# A minibinder for a Thermoactinomyces head-tail adaptor protein

This site on the head-tail adaptor protein from Thermoactinomyces poses a problem of mixed chemistry. Its strands and loops display greasy and aromatic side chains among charged ones. A binder has to cover the nonpolar patches without stripping water from polar groups that it cannot pair.

Target sequence: MAWIPMKDKIKITKLEGIDGWGEPIWGESREVKGRISEQTRIVLNQNGEEVSSRYTLYVSPKEVIRYGDKIEFTDSSGLTISGEPLSIKAIKDYGGKVILRKVSLR

Starting binder, 91 residues: GKKTYYLTIINFEDANGSDGIFVGSENFPPEKVREFLDKLLGSDLRDATEDDIKKKVREFFGLDDDVEVEAKIIEDDDEKIFSIRYTKEED

In silico complex, binder last:
């Protein structure tokens, strides 16, 4: 058992809007550090539908991530992954303070 | 006055067992949190109870018997979370 630091590099691009053709309008990008878990799970998306998630990201609670944002990183096999959040949850301490943001990805 | 301390231990799980430990804290010196983490690295937290965690916290931080340590466990497929709080008098 080992301490796993939050050392994975993750690029987050803000969704600014949708154009008249249904294509995303991308805003600012930023790189953050987090922890990536590569474990397949079934999660519920915003529509209550069961979908398969292959990646779970844990990031600082200071990082604001919204549905529709673009998330990019390199997985353990060296593949560049690009996707959007399927599920966004908070991990809280005993007093209800958010201490980690948990994001499921396809 | 009284001061409240928060400690959160997250044991990350994967298909092969425990994948790592995260420790979040409130009001602790970082060096003390790191020493606590080092002691946890030899422990199997998958089967730990609330009482097990309370005992570890009490012992490591040298808490007197009159200090009430509160703990709760939240567990799912991805992680097991121990949320801990205690309050003690500060001079």
């Amino acid at each position: 058992m080992a301490w796993i630091p939050m050392k994975d590099k993750i690029k987050i691009t803000k969704l600014e809007g949708i154009d008249g053709w249904g294509e995303p309008i991308w805003g600012e990008s930023r790189e953050v550090k987090g922890r990536i878990s590569e474990q397949t799970r079934i999660v519920l998306n915003q529509n209550g539908e069961e979908v398969s998630s292959r990646y779970t990201l844990y990031v600082s609670p200071k990082e604001v991530i919204r549905y529709g944002d673009k998330i990019e990183f390199t997985d353990s096999s060296g593949l560049t992954i690009s996707g959007e959040p399927l599920s966004i949850k908070a991990i809280k301490d005993y007093g209800g303070k958010v201490i980690l943001r948990k994001v499921s990805l396809r | 006055g009284k001061k409240t301390y928060y400690l959160t231990i997250i044991n990350f799980e994967d298909a092969n067992g425990s994948d790592g430990i995260f420790v979040g804290s409130e009001n602790f010196p970082p060096e003390k949190v790191r020493e606590f983490l080092d002691k946890l690295l030899g422990s199997d937290l998958r089967d730990a109870t609330e009482d097990d965690i309370k005992k570890k916290v009490r012992e490591f931080f040298g808490l007197d018997d009159d200090v009430e340590v509160e703990a709760k466990i939240i567990e799912d497929d991805d992680e097991k979370i121990f949320s801990i709080r205690y309050t003690k008098e500060e001079d």

All structures and outcomes here are computed, not measured, and may be mistaken. Every substitution is made in the binder, and each design is built from and compared with the current lead, initially the starting binder.

## Strands 1 and 2 of the binder

Design 1. Is the combination of threonine in place of Ile10, glycine in place of Phe12 and glutamate in place of Asp19 positive, negative or null for predicted affinity?

Prediction: Strongly negative, most likely. In the lead, Ile10 of strand 1 rests on the target's Ile91, Phe12 covers the target's Arg35 and Tyr58, and Asp19 of strand 2 forms a salt bridge with that arginine. The variant has no reliable docking. Lost nonpolar surface is a plausible cause, but no single substitution can be blamed.

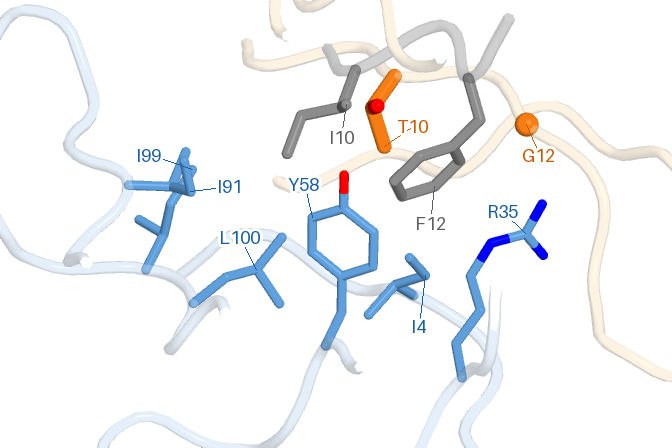
Glycine in place of Phe12 and threonine in place of Ile10, with old side chains gray, new ones orange and target residues, including Arg35, Tyr58 and Ile91, blue. Each close-up shows one of several predicted models, with close polar atoms joined by dashes; the discussion ignores those that don't recur across predictions.

Design 2. Is valine in place of Phe22 an upgrade?

Prediction: No, a downgrade. The ring projects from strand 2 onto the target's Trp3 and Leu100. With valine the binder's placement becomes uncertain, perhaps because the short side chain cannot reach across this greasy patch.

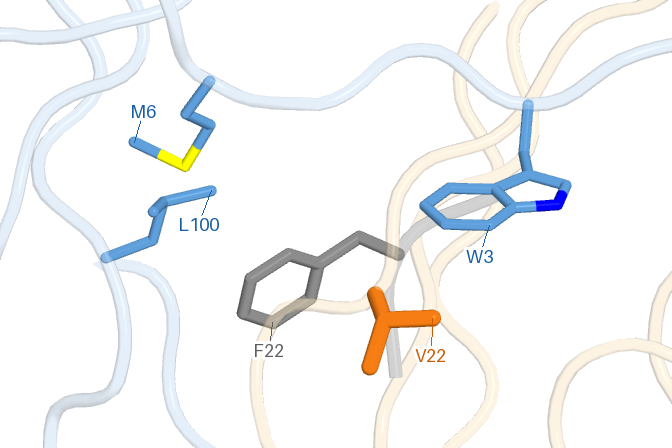
Valine in place of Phe22, with the target's Trp3, Met6 and Leu100.

Design 3. How does tryptophan in place of Phe22 affect the computed favorability of binding?

Prediction: It is essentially unaffected. The larger ring keeps the target's Leu100 and trades Trp3 for Ala2, Ile4 and Ile99, while the binder's Arg34 now meets Trp3. The patch appears to accept extra bulk without rewarding it, and Phe22 stays.

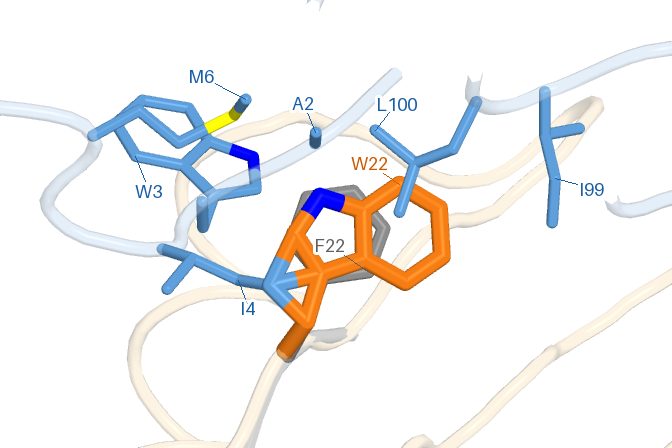
Tryptophan in place of Phe22, with the target's Ala2, Trp3, Ile4, Ile99 and Leu100.

Design 4. Would you expect alanine in place of Ile21 to make a better or a worse binder?

Prediction: Neither; it stays comparable. On strand 2, isoleucine only grazes the target's Ile4, and alanine only grazes Pro5, so there is probably little packing to lose. Elsewhere, binder contacts with the target's Trp3 and Lys97 lapse, and the binder's Ser83 exchanges packing against the target's Tyr94 for a hydrogen bond to its backbone.

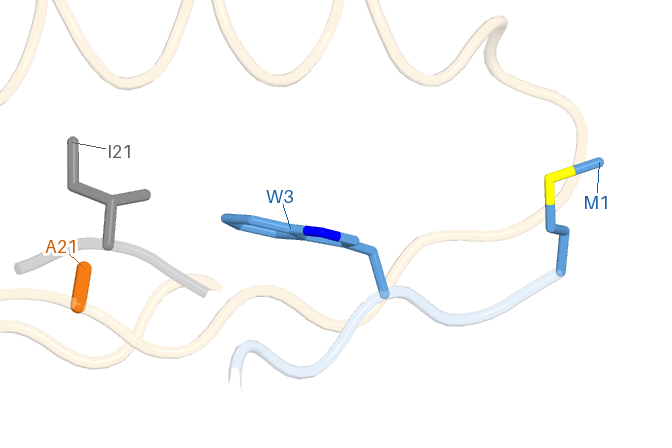
Alanine in place of Ile21, with the target's Met1 and Trp3.

Design 5. True or false: with valine in place of Ile21, the binder is predicted to bind less well than the current lead.

Prediction: False; it binds about as well. Valine suits a strand and makes a backbone hydrogen bond with the target's Ile4, but the binder's Phe22 leaves the target's Trp3, and Ser83 makes the same exchange as before. Gains and losses may cancel. Ile21 stays.

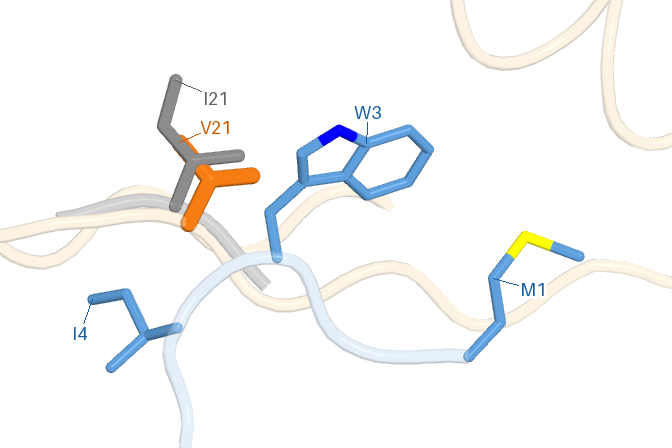
Valine in place of Ile21, with the target's Met1, Trp3 and Ile4.

## The binder's sheet, from the target's Tyr58 to Tyr94

Design 6. Rate alanine in place of Glu79 as positive, negative or null for predicted affinity.

Prediction: Null, most likely. From strand 4, glutamate lies against the target's Tyr58, hydrogen-bonds to it and pairs with Lys102. Alanine retains only a faint touch on Tyr58. New contacts may compensate, including a salt bridge from the binder's Asp14 to the target's Arg35, and exposed ion pairs often earn little because water competes for both partners.

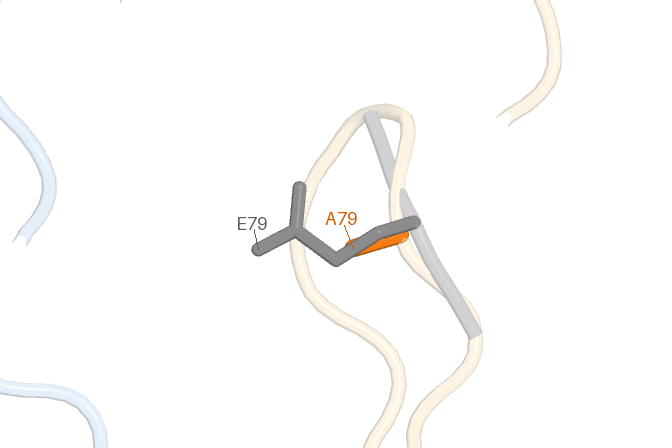
Alanine in place of Glu79, with the old binder laid onto the new pose and no target residue near enough to draw.

Design 7. Do tyrosine in place of Asp19, aspartate in place of Ala71 and phenylalanine in place of Arg85 add up to an upgrade?

Prediction: No, a downgrade. Tyrosine cannot reproduce Asp19's salt bridge with the target's Arg35. Ala71 on strand 3 brushes the target's Tyr94, and Arg85 on strand 4 leans against it. No dependable arrangement emerges for the variant, and the three effects cannot be separated.

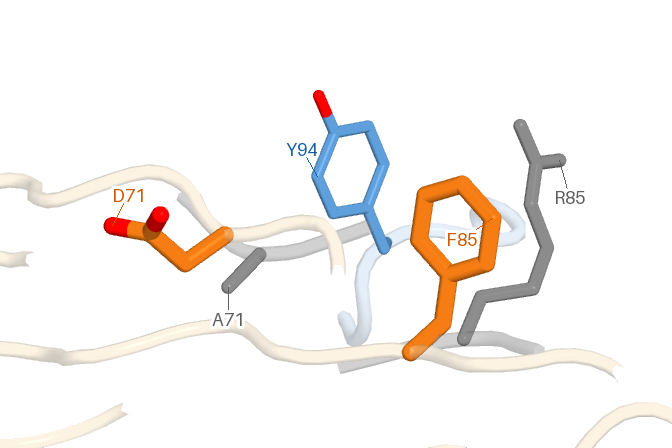
Phenylalanine in place of Arg85 and aspartate in place of Ala71, with the target's Tyr94.

Design 8. What does leucine in place of Ile10 do to the computed favorability of binding?

Prediction: It goes down. Isoleucine sits against the target's Ile91, whereas the leucine variant cannot be placed with confidence. The two are equally large and similarly greasy, so shape may matter: branching next to the backbone favors a strand.

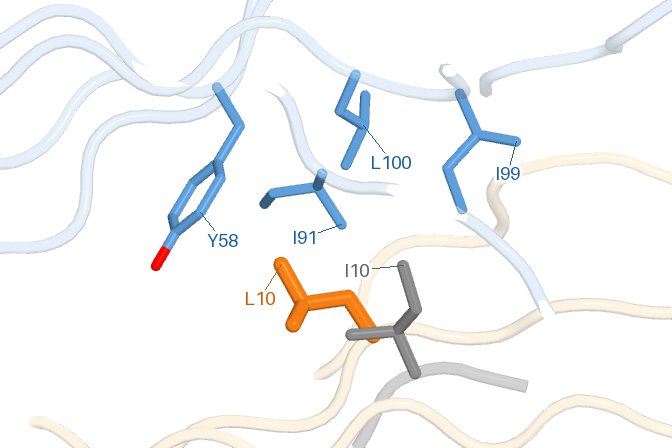
Leucine in place of Ile10, with the target's Tyr58, Ile91, Ile99 and Leu100.

Design 9. Should alanine in place of Ser83 give a better or a worse binder?

Prediction: A much worse binder. Serine on strand 4 lies against the target's Tyr94, and removing its hydroxyl leaves the docking uncertain. That contact does not explain so large an effect, which may be particular to this lead.

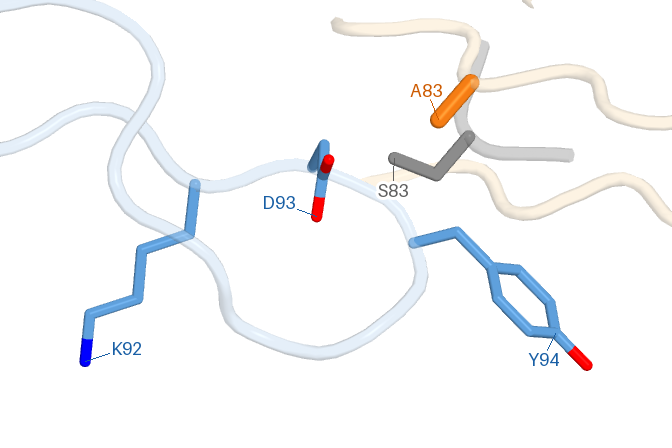
Alanine in place of Ser83, with the target's Lys92, Asp93 and Tyr94.

Design 10. True or false: glutamine in place of Phe12 weakens predicted binding.

Prediction: False; it holds about level. The ring's packing against the target's Arg35 and Tyr58 gives way to hydrogen bonds with Ser37 and Tyr58. The binder shifts, bringing its Val23 onto the target's Ile99 and Leu100 and separating its Asp78 from the target's Arg41. This partly polar surface seems to accept either chemistry, and the lead is unchanged.

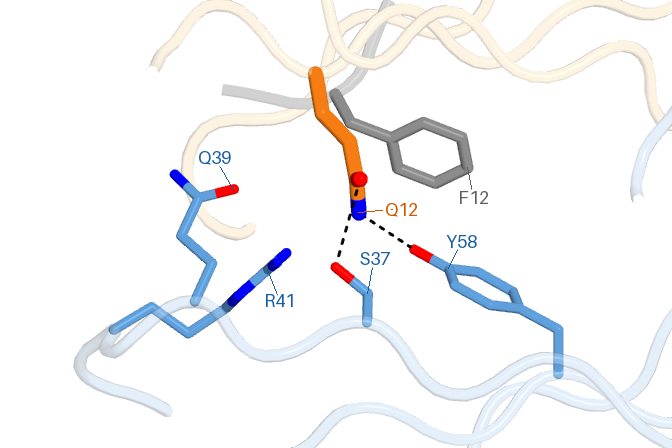
Glutamine in place of Phe12, with the old binder laid onto the new pose and the target's Ser37, Gln39, Arg41 and Tyr58.

Design 11. Is valine in place of Ile84 positive, negative or null for predicted affinity?

Prediction: Negative, most likely. Ile84 on strand 4 has only marginal contact with the target's Tyr94, yet the variant finds no convincing placement. The contacts do not explain this; the missing carbon might matter within the binder's own fold.

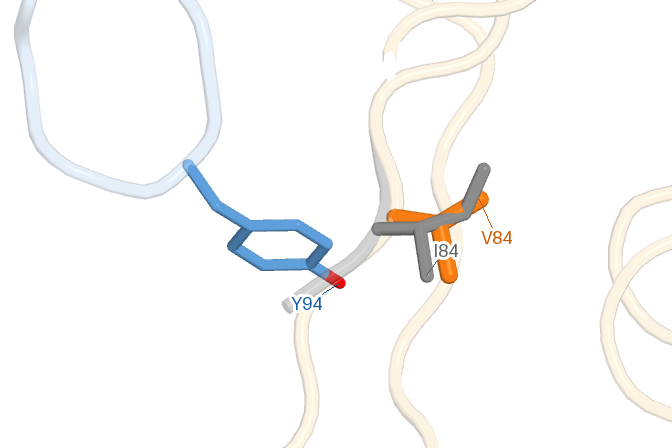
Valine in place of Ile84, with the target's Tyr94.

Design 12. Is leucine in place of Glu70 an upgrade?

Prediction: No, a downgrade. From strand 3, glutamate both flanks the target's Tyr94 and hydrogen-bonds to it. Leucine could supply only the nonpolar part of that interaction, which may be why its docking is unresolved.

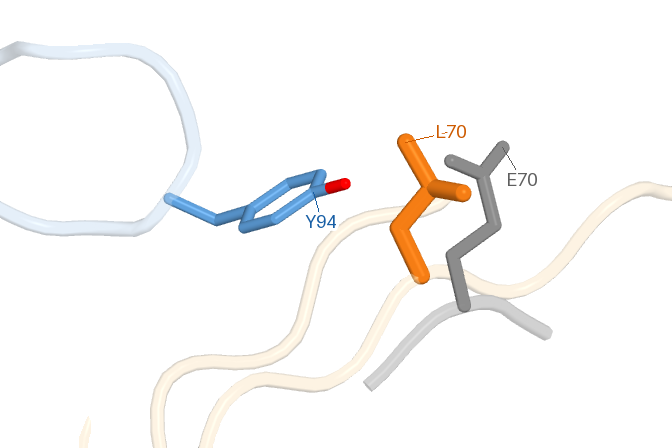
Leucine in place of Glu70, with the target's Tyr94.

## Strand 2 and the edges of the sheet

Design 13. How does the computed favorability of binding respond to glutamate in place of Ile21?

Prediction: It goes down. Where isoleucine skims the target's Ile4, glutamate settles against Pro5 and Met6, and the binder's Ser83 gains a hydrogen bond to the backbone of the target's Tyr94. Since alanine and valine are tolerated, the likely cost is a charge among nonpolar neighbors.

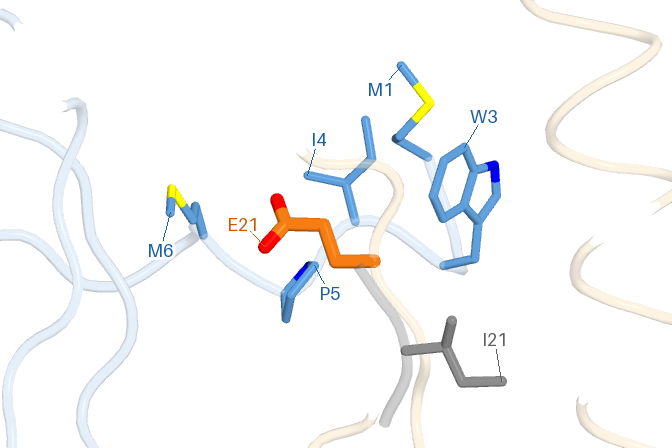
Glutamate in place of Ile21, with the target's Ile4, Pro5 and Met6.

Design 14. Would you expect valine in place of Gly20 to make a better or a worse binder?

Prediction: A better binder. Neither residue holds a steady contact with the target, but valine may stiffen strand 2 and reposition its neighbors. The binder's Phe12 and Asp14 now meet the target's Ser37, and its Ala15 makes a backbone hydrogen bond with the target's Glu38. Phe12 leaves the target's Tyr58, and the salt bridge to the target's Lys97 goes. This design becomes the current lead.

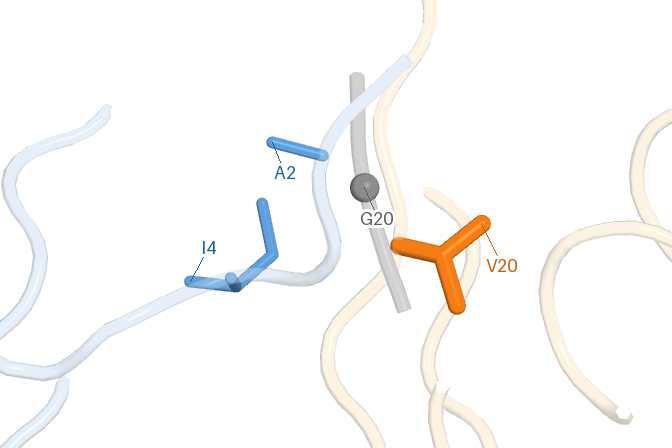
Valine in place of Gly20, with the target's Ala2 and Ile4.

Design 15. True or false: with alanine in place of Tyr6, tryptophan in place of Phe12 and glutamate in place of Asp77, predicted binding falls below the current lead's.

Prediction: True, by a wide margin. On strand 1, alanine abandons Tyr6's hold on the target's Asp93, Tyr94 and Gly95, while tryptophan keeps Arg35 but loses Ser37. The loop glutamate pairs with the target's Lys89 as well as Lys102, but the backbone bond to Glu38 disappears. An added salt bridge apparently cannot offset these losses, though no substitution is isolated.

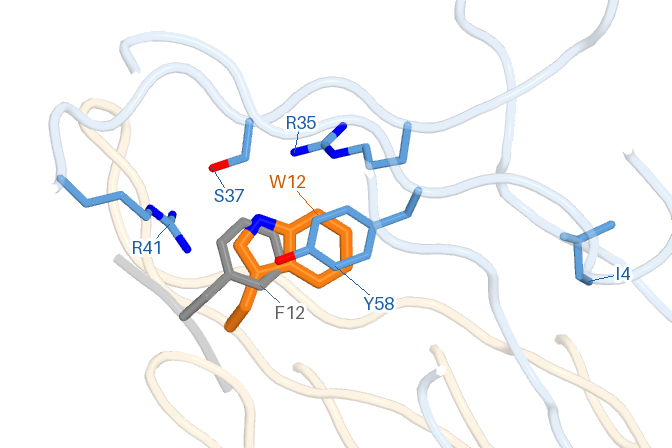
Tryptophan in place of Phe12, with the target's Arg35, Ser37, Arg41 and Tyr58.

Design 16. Rate leucine in place of Asp76 for predicted affinity: positive, negative or null?

Prediction: Negative, most likely. This strand 3 aspartate just reaches the target's Lys102, and leucine just reaches Ile91. The binder's Ile10 and Phe12 gain packing, but its Tyr6 lets go of the target's Asp93 to Gly95. Removing a negative charge near lysine may unsettle the sheet's position.

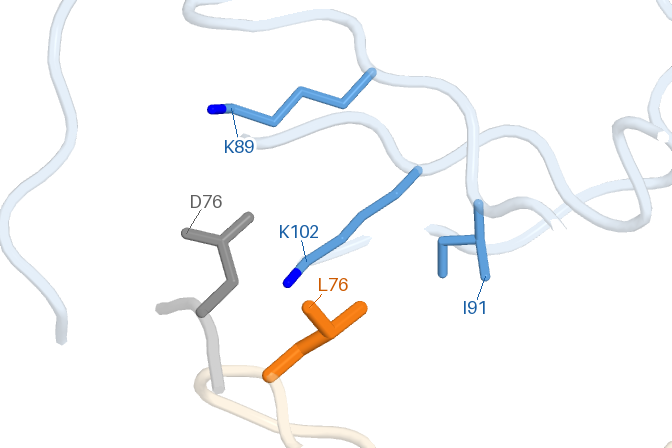
Leucine in place of Asp76, with the target's Lys89, Ile91 and Lys102.

## The target's N-terminal strand and its Tyr94 loop

Design 17. Is leucine in place of Phe22 an upgrade?

Prediction: Yes, an upgrade. In the Val20 lead, Phe22 no longer has a steady target partner. Leucine lightly touches the target's Trp3 and Ile4, and the binder's Leu37 gains contact with the target's Pro5. With the ring's earlier job gone, a smaller side chain may let the surfaces settle together. Leu22 joins Val20 in the current lead.

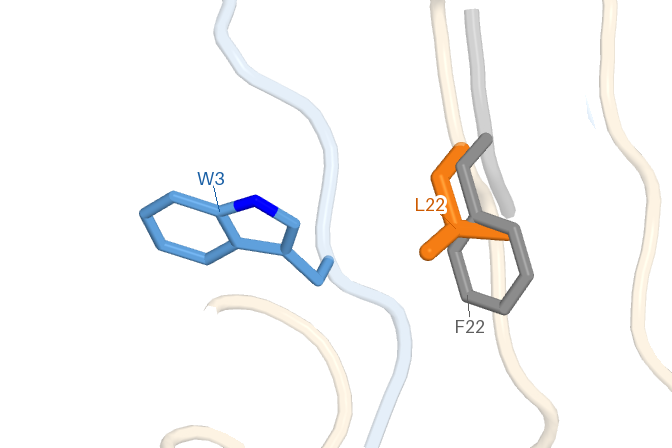
Leucine in place of Phe22, with the target's Trp3.

Design 18. How do asparagine in place of Tyr6, tyrosine in place of Leu37 and alanine in place of Ser83 together affect the computed favorability of binding?

Prediction: It goes up. Asparagine keeps only the target's Asp93 among Tyr6's partners, and alanine rests on the target's Tyr94 as serine did. On helix 1, tyrosine covers the target's Ile4 as well as Pro5, and the binder's Arg34 also reaches Ile4. Credit cannot be assigned from this design alone, but Ala83, so costly by itself in the starting binder, is acceptable in this company. All three enter the current lead.

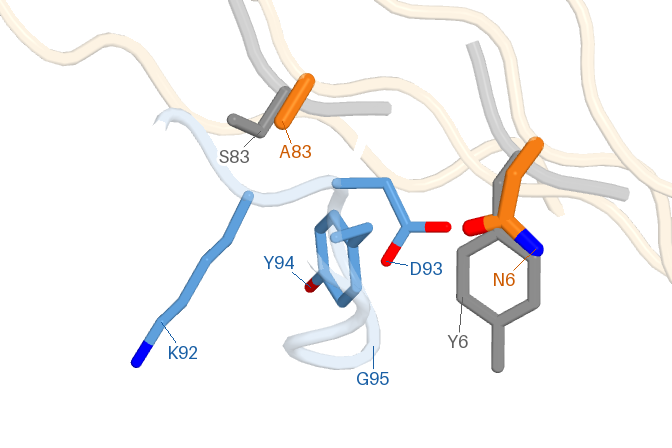
Asparagine in place of Tyr6 and alanine in place of Ser83, with the target's Lys92, Asp93, Tyr94 and Gly95.

Design 19. Should leucine in place of Tyr37 give a better or a worse binder?

Prediction: A much worse binder. Tyrosine spans the target's Ile4 and Pro5, while leucine scarcely reaches Ile4. The binder's Val33 and Arg34 also lose the target's Ala2 and Ile4, respectively. This reversal isolates position 37 and suggests that, in this lead, its broad ring anchors the helix. Tyr37 stays.

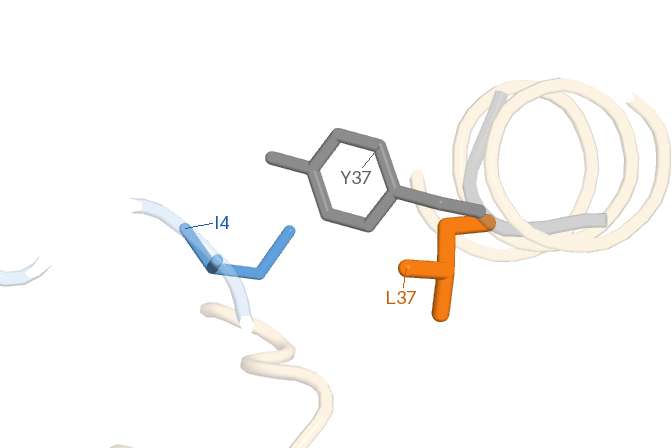
Leucine in place of Tyr37, with the old binder laid onto the new pose and the target's Ile4.

## The whole interface

The best overall is design 18, carrying Asn6, Val20, Leu22, Tyr37 and Ala83. It is predicted to bind far better than the starting binder, with a confidently modelled interface.

Final sequence: GKKTYNLTIINFEDANGSDVILVGSENFPPEKVREFYDKLLGSDLRDATEDDIKKKVREFFGLDDDVEVEAKIIEDDDEKIFAIRYTKEED

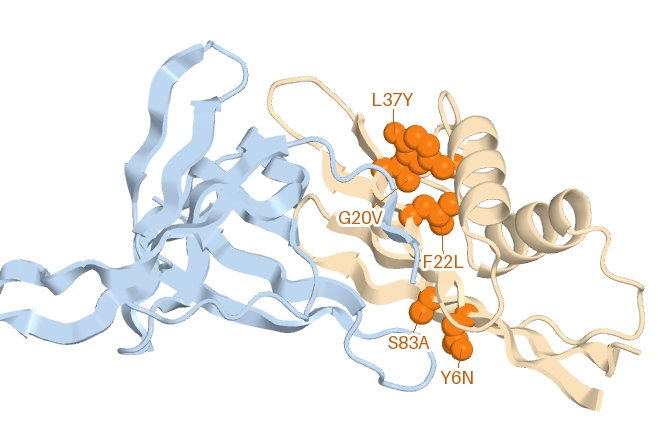
The final complex, with the target pale blue, the binder pale orange and side chains that differ from the start as orange spheres.

At the target's N-terminus, the predictions favor backbone pairing backed by nonpolar cover. The binder's Leu22 and Gly24 hydrogen-bond to the target's Ile4 and Ala2, Val23 lies against the target's Met1, Trp3, Ile99 and Leu100, and Tyr37 lays a ring over the target's Ile4 and Pro5. Strand 2 does better with valine than glycine at 20 and, given that, with leucine than phenylalanine at 22.

In the center, they favor isoleucine at binder position 10, now against the target's Leu100. Around the target's Arg35, the binder offers Phe12 and Ile21 for packing and Asp14 and Asp19 for charge, while Ala15 bonds to the backbone of the target's Glu38. The target's Tyr94 is cradled by the binder's Glu70, Lys72, Ala83 and Arg85. In the starting binder, position 12 also accepts glutamine, and Glu79 appears dispensable.

The predictions disfavor glutamate at binder position 21, leucine at 10, 70 or 76, valine at 84 and, in the final design, leucine at 37. Each preference belongs to the lead in which it is tested: as position 83 shows, a substitution that is costly in one setting can be part of an improvement in another.